The starting design is a 123-residue nanobody modelled against the CUB domain of the Caenorhabditis elegans zinc metalloproteinase nas-39. All structures and binding outcomes here come from computation, not experiment.

Target: CGGYLKASNGSISSPNFPEMYPNSKTCIWEIEAPDGYHIFLNFTKFNVEGMKTECAYDYVKIGDSEKLCGEYHEALLFTTPRNRVRIEFSSDSSVERDGFFANFIAD

Starting nanobody: QVQLQESGGGLVQPGGSLRLSCAASGDFNSLLVVGWYRQAPGHQRELVAVKLGRGYEIYTESVKGRFTISRDNARKMVYLQMNSLKPEDTAVYYCNALGPGLIRVLGDEYGYWGQGTQVTVSS

Co-folded model of the target and the binder:
């Protein structure tokens, strides 16, 4: 999981999606769009273990954002300040959930 | 900064059409993403349509084929053409716009928001 993505569109997901993600996993994506573009992220599925106020166990982090966890039934949409963003997924030693799926588009 | 003002709401029969307008003041051209959201009483605010700077459009499934978002940079306007309206479309409709930055688009108060315009589809 993870990797460097130089493209104008694509997708990322937790390992094993749509099945439950494994424990003790760290995935790091670096997405690079052309100079002068911004990255639009559309998380269409998001169910990552944790208390939304703390995300002490499992999380997704987008650039310098706060850690994200919990279950969201509606889409989570983000824009980025530059043409490059680092996205991190981390799972601890226990408790798995369905994970996440996100599309990205250079704009 | 930017201020947004919606207009064009009202009462319409099922099957009817409305065109919502959103007038912007201030630095409209710096805005990266424009969109329309709606909120019915007792429900969470939901996405209706989003238009990105390069023209890519996203619609919630229930409005695909019926609603069209558009943007006029010269007039500093965002529009939502709503056709084939259904009672389920009854809600307060909000115009929204975002500049560049790491910004959560849905669910929070980030970006610029209008005050809302009521759309009522009466059967």
């Amino acid at each position: 999981c993870g990797g460097y993505l130089k493209a104008s569109n694509g997708s990322i997901s937790s390992p094993n999606f749509p099945e439950m993600y494994p424990n003790s996993k760290t995935c790091i994506w670096e997405i690079e769009a052309p100079d002068g573009y911004h990255i639009f992220l559309n998380f269409t599925k998001f169910n990552v273990e944790g208390m939304k106020t703390e995300c002490a166990y499992d999380y997704v982090k987008i650039g310098d954002s706060e850690k994200l966890c919990g279950e969201y039934h509606e889409a989570l949409l983000f824009t980025t300040p530059r043409n490059r963003v680092r996205i991190e997924f981390s799972s601890d030693s226990s408790v798995e959930r369905d994970g996440f799926f996100a599309n990205f588009i250079a704009d | 900064q930017v201020q947004l003002q919606e207009s064009g709401g009202g009462l319409v029969q099922p099957g009817g059409s409305l065109r919502l307008s959103c007038a912007a003041s201030g630095d409209f051209n710096s805005l990266l993403v424009v969109g329309w959201y709606r909120q019915a009483p007792g429900h969470q605010r939901e996405l209706v349509a989003v238009k990105l700077g390069r023209g890519y459009e996203i619609y919630t499934e229930s409005v695909k084929g019926r609603f069209t978002i558009s943007r006029d940079n010269a007039r500093k306007m965002v529009y939502l053409q709503m056709n084939s309206l259904k009672p389920e479309d009854t809600a307060v409709y909000y115009c929204n716009a975002l500049g560049p930055g790491l910004i959560r688009v849905l669910g929070d108060e980030y970006g610029y928001w209008g005050q809302g315009t009521q759309v009522t589809v009466s059967s």

Numbering runs sequentially along each chain, without an antibody scheme. The nanobody's CDR3 lies along a target strand, where Ile103 and Val105 form backbone hydrogen bonds with the target's Thr79 and Leu77. CDR2 covers the target's Phe40, Ile105 and Asp107, while Leu32 in CDR1 rests on the target's His38 and Thr79. Each mutant is compared with the incumbent, the best design so far, which is initially this one.

What happens when L52I in CDR2 is combined with L102Y in CDR3?

Prediction: The modelled interaction is about as strong as before, so the incumbent stays. Isoleucine keeps Leu52's contact with the target's Phe40 but trades Asp107 for Leu77. Leu102 lay against the target's Ile62 and Ser65, whereas tyrosine only grazes Thr79 and Thr80. The binder's Gly53 also loses its hydrogen bond to the target's Asp107. The effects of the two substitutions cannot be separated.

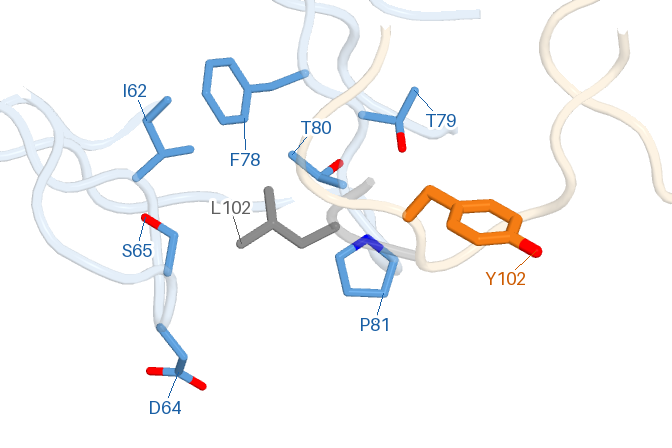
L102Y is shown with the old side chain in gray, the new one in orange and target residues, including Ile62, Ser65, Thr79 and Thr80, in blue. In every panel, a dashed line is a polar contact in that particular model; the text counts only contacts that most of the models share.

How does G55K, which adds a positive charge to CDR2, compare?

Prediction: The calculation has no real preference, and lysine is not adopted. Gly55 hardly reaches the target's Asp107. Lys55 bonds to it through the backbone, but the binder's Gly53 loses its own bond there, so one link may simply replace another.

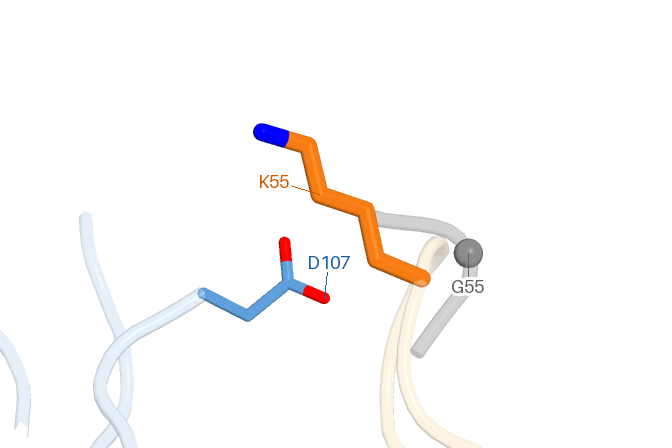
G55K is shown beside the target's Asp107.

What about two arginines, G53R in CDR2 and I103R in CDR3?

Prediction: This mutant outperforms in silico and becomes the incumbent. Both positions keep their backbone hydrogen bonds, 53 to the target's Asp107 and 103 to its Thr79. The binder's Val33 gains contact with the target's Phe40, while Val105 loses Phe78. A positive charge near Asp107 could help, but neither arginine can be credited individually.

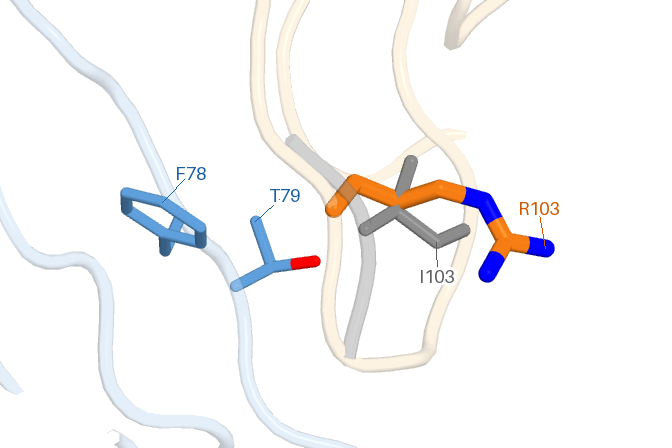
I103R is shown with the target's Phe78 and Thr79.

What does an aromatic ring do in CDR2, with L52F?

Prediction: The mutant is predicted to bind worse, and leucine stays. In the incumbent, Leu52 touches the target's Phe40, Ile105 and Asp107. Phenylalanine retains only Phe40, and the binder's Ile58 loses its hold on that same residue. A branched aliphatic side chain seems to fit this space better than a rigid ring.

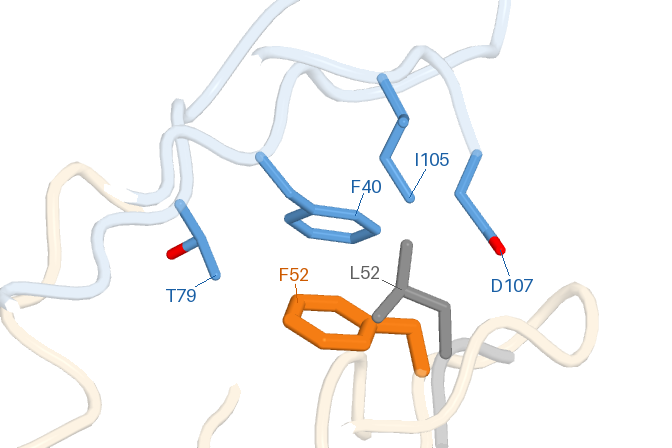
L52F is shown among the target's Phe40, Thr79, Ile105 and Asp107.

How do G101F and V105L fare together in CDR3?

Prediction: They leave the modelled interaction essentially unchanged and are set aside. Gly101 makes a backbone hydrogen bond to the target's Thr79, which phenylalanine merely brushes. Leu105 keeps valine's packing on the target's Leu77 and adds a backbone bond to it. A loss at one position may offset a gain at the other.

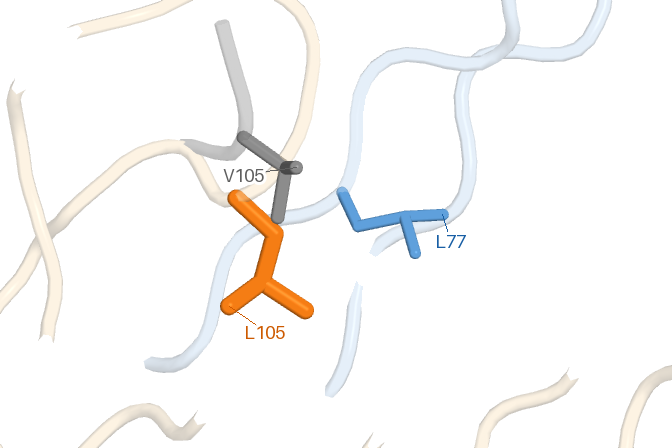
V105L is shown next to the target's Leu77.

What if that CDR3 valine takes a polar side chain, with V105T?

Prediction: The mutant performs on a par with the incumbent, which is retained. Threonine has nearly the shape of valine, still lies against the target's Leu77 and also bonds to its backbone. The similar shape may be why the hydroxyl is tolerated.

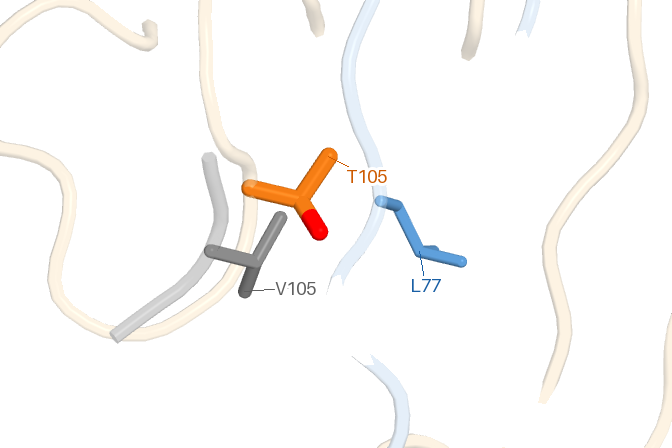
V105T is shown with the target's Leu77.

What follows from removing a CDR2 hydroxyl with Y56F?

Prediction: Computed binding hardly moves, and tyrosine remains. Either ring rests on the target's Ile105, suggesting that the hydroxyl contributes little.

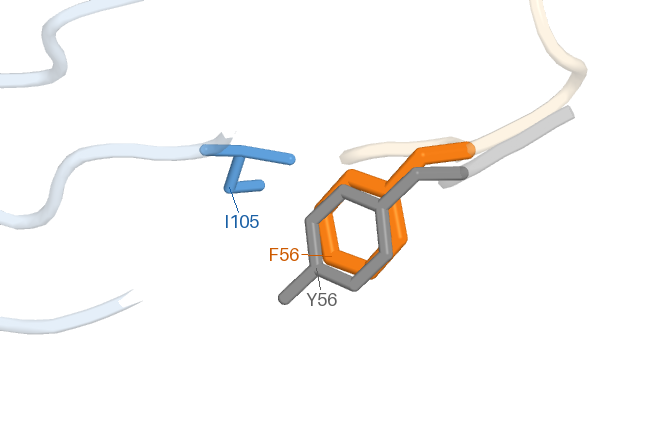
Y56F is shown beside the target's Ile105.

How does the calculation treat L32Y in CDR1?

Prediction: It is disfavored and dropped. Tyrosine touches the target's His38 and Thr79 just as leucine does, so the contacts do not explain the decline. The larger, more polar side chain may fit less comfortably.

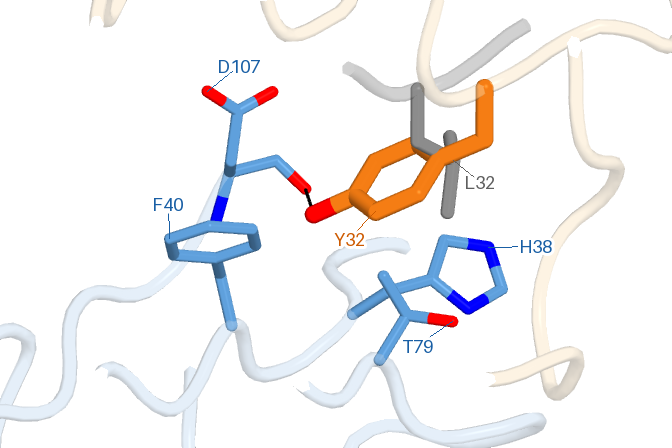
L32Y is shown with the target's His38, Phe40, Thr79 and Asp107.

What happens when L102G removes a CDR3 side chain altogether?

Prediction: The modelled interaction gets much stronger, making this the incumbent. In this comparison, Leu102 packs against the target's Ile62, Ser65 and Phe78 and pairs with the backbone of Thr79. Glycine gives up the packing, keeps the pairing and adds another hydrogen bond from its backbone to Thr79. Its small size and conformational freedom probably let the loop settle against the strand.

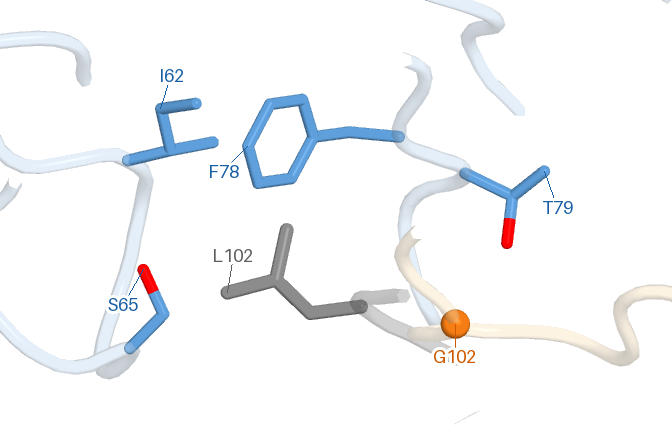
L102G is shown with the target's Ile62, Ser65, Phe78 and Thr79.

Further along CDR3, what is the effect of R104L?

Prediction: The mutant is predicted to bind better and is carried forward. Both arginine and leucine pair with the backbone of the target's Leu77 and pack against that residue. The binder's Tyr37, Leu47 and Leu98 now touch it too, although Arg53 loses a bond to the backbone of the target's Asp107. Removing a long, charged side chain may make this hydrophobic spot easier to cover.

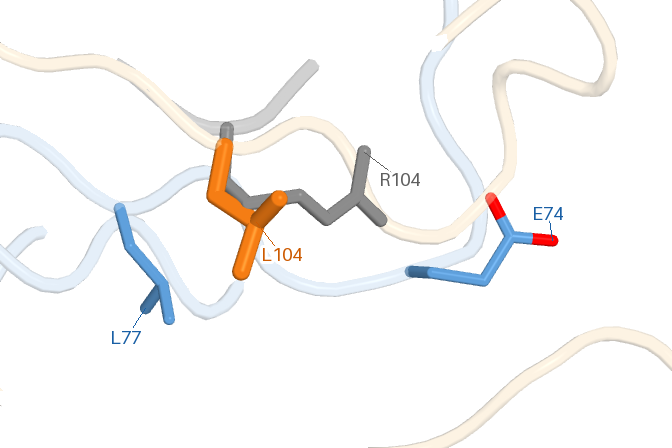
R104L is shown near the target's Glu74 and Leu77.

What does V50W do at the start of CDR2?

Prediction: This mutant underperforms badly in silico, so valine is kept. Val50 scarcely touches the target's Phe40. Tryptophan reaches the target's Leu77, but the binder's Tyr37 and Leu47 lose that contact, and Leu32 loses the target's Thr79. The bulky ring appears to wedge the surfaces apart.

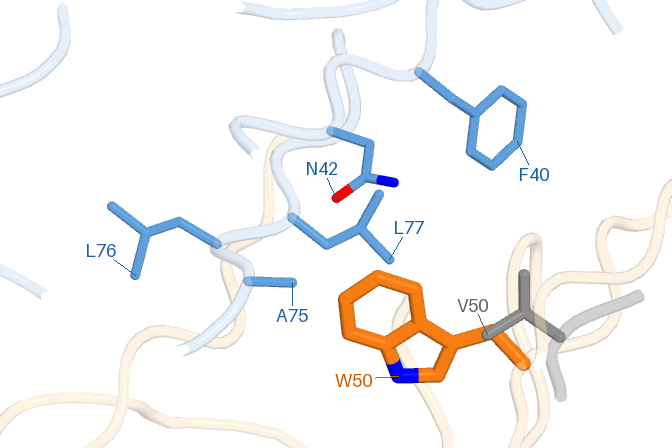
V50W is shown with the target's Phe40, Asn42 and Ala75 to Leu77.

How does a flexible chain compare with the CDR2 ring, in Y56M?

Prediction: The calculation finds little between them, and the incumbent stands. Methionine takes over tyrosine's contact with the target's Ile105. Together with Y56F, this suggests that several kinds of nonpolar surface will serve.

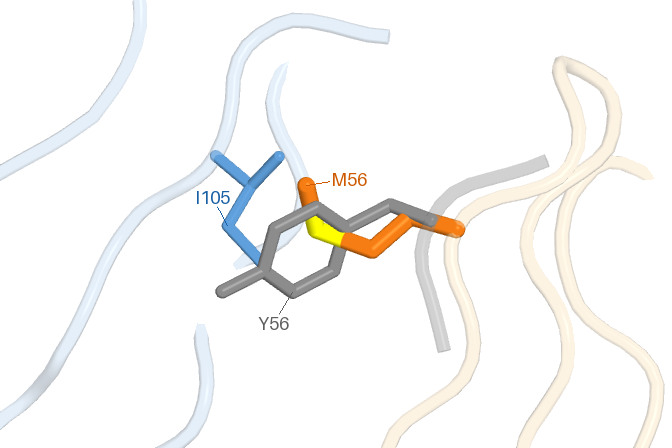
Y56M is shown next to the target's Ile105.

What does V105L do alone, in the present CDR3?

Prediction: The modelled interaction gets weaker, and the substitution is discarded. Val105 now sits against the target's Tyr72 and Leu76. Leucine keeps Leu76 but exchanges Tyr72 for Leu68, while the binder's Tyr37 and Leu47 come away from the target's Leu77. The extra length may displace the loop. The earlier neutral result involved a second substitution and different neighbors, so it need not carry over.

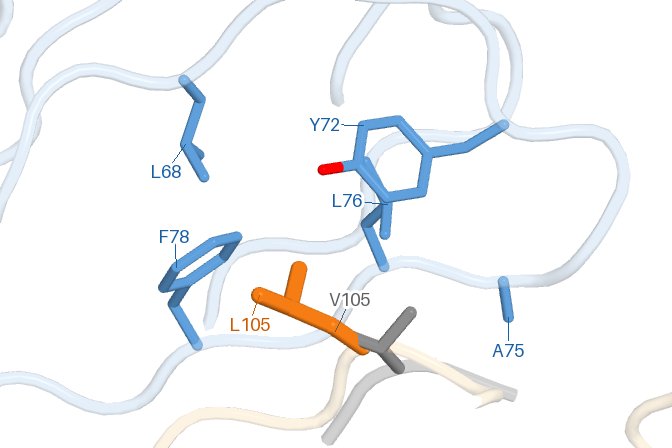
V105L is shown among the target's Leu68, Tyr72, Ala75, Leu76 and Phe78.

What comes of replacing the CDR3 proline with P100Y?

Prediction: The mutant is predicted to bind worse, and proline stays. Both residues lie against the target's His38, so the contacts offer no clear reason. Proline may help shape the loop as it approaches the strand.

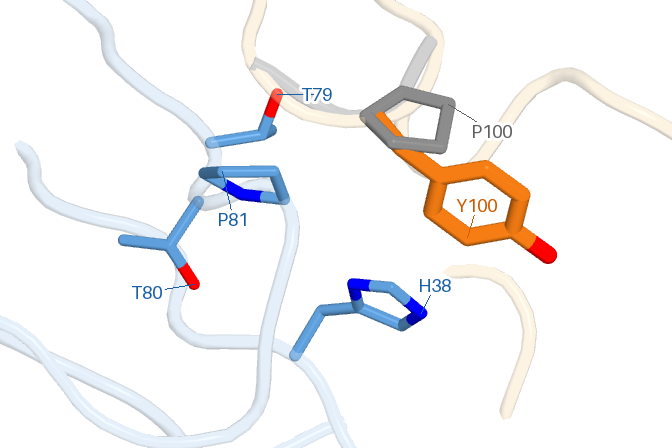
P100Y is shown with the target's His38, Thr79, Thr80 and Pro81.

And what if CDR3 acquires a proline, through L106P?

Prediction: The calculation favors it, and it joins the incumbent. Leu106 touches the target's Glu74 and Ala75, whereas proline touches Glu74 and Tyr72. The binder's Val105 regains the target's Phe78, and Arg53 again bonds to the backbone of Asp107, though the binder's Tyr37 and Leu98 lose the target's Leu77. Proline may hold the loop in a suitable bend while offering its ring to Tyr72.

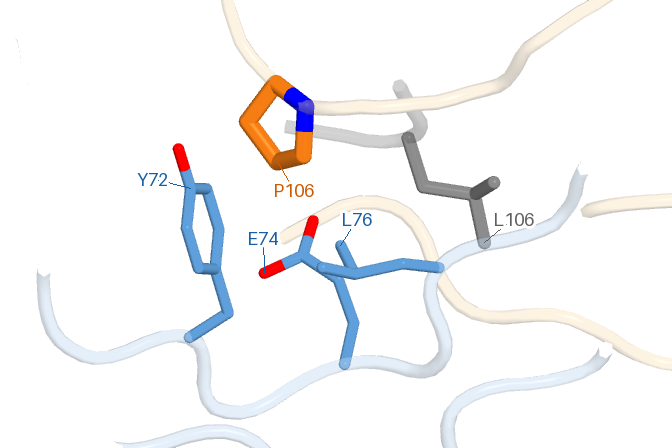
L106P is shown near the target's Tyr72, Glu74 and Leu76, with the old binder laid onto the new pose.

What is the result of shortening a CDR3 side chain with L104A?

Prediction: Computed binding is about the same, and leucine is retained. Alanine loses the packing on the target's Leu77 but preserves the backbone pairing. This suggests that the benefit of R104L comes more from removing arginine than from adding leucine.

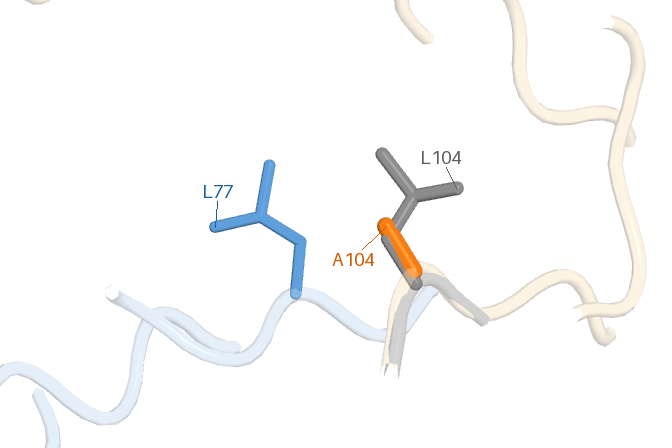
L104A is shown beside the target's Leu77.

The best design overall carries G53R, L102G, I103R, R104L and L106P. It is predicted to bind far better than the starting design, with a confidently modelled interface.

Final nanobody: QVQLQESGGGLVQPGGSLRLSCAASGDFNSLLVVGWYRQAPGHQRELVAVKLRRGYEIYTESVKGRFTISRDNARKMVYLQMNSLKPEDTAVYYCNALGPGGRLVPGDEYGYWGQGTQVTVSS

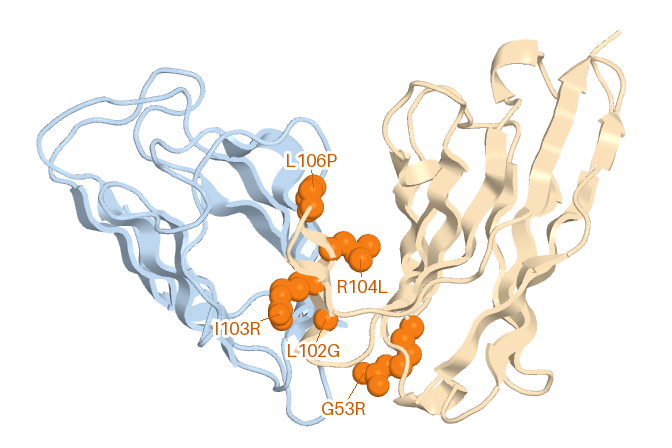
The final complex is shown with the target in pale blue, the binder in pale orange and the side chains that differ from the start as orange spheres.

Against this target, the predictions favor a CDR3 that lies close along the strand from Leu76 to Thr79. The binder's Gly101 and Gly102 bond to the target's Thr79, and position 104 pairs with its Leu77. The preferred binder residues are glycine at 102, leucine or alanine at 104, compact valine at 105, and proline at 100 and 106, with 105 and 106 meeting the target's Tyr72.

On the neighboring target surface of His38, Phe40 and Ile105, the predictions favor leucine at binder positions 32 and 52, while 56 accepts tyrosine, phenylalanine or methionine. The binder's Arg53 and Arg54 hydrogen-bond to the target's Asp107, although the value of Arg53 is never tested alone. The main thing to avoid is added bulk: large aromatics at binder positions 32, 52, 100 and especially 50 all weaken predicted binding, as does leucine alone at 105.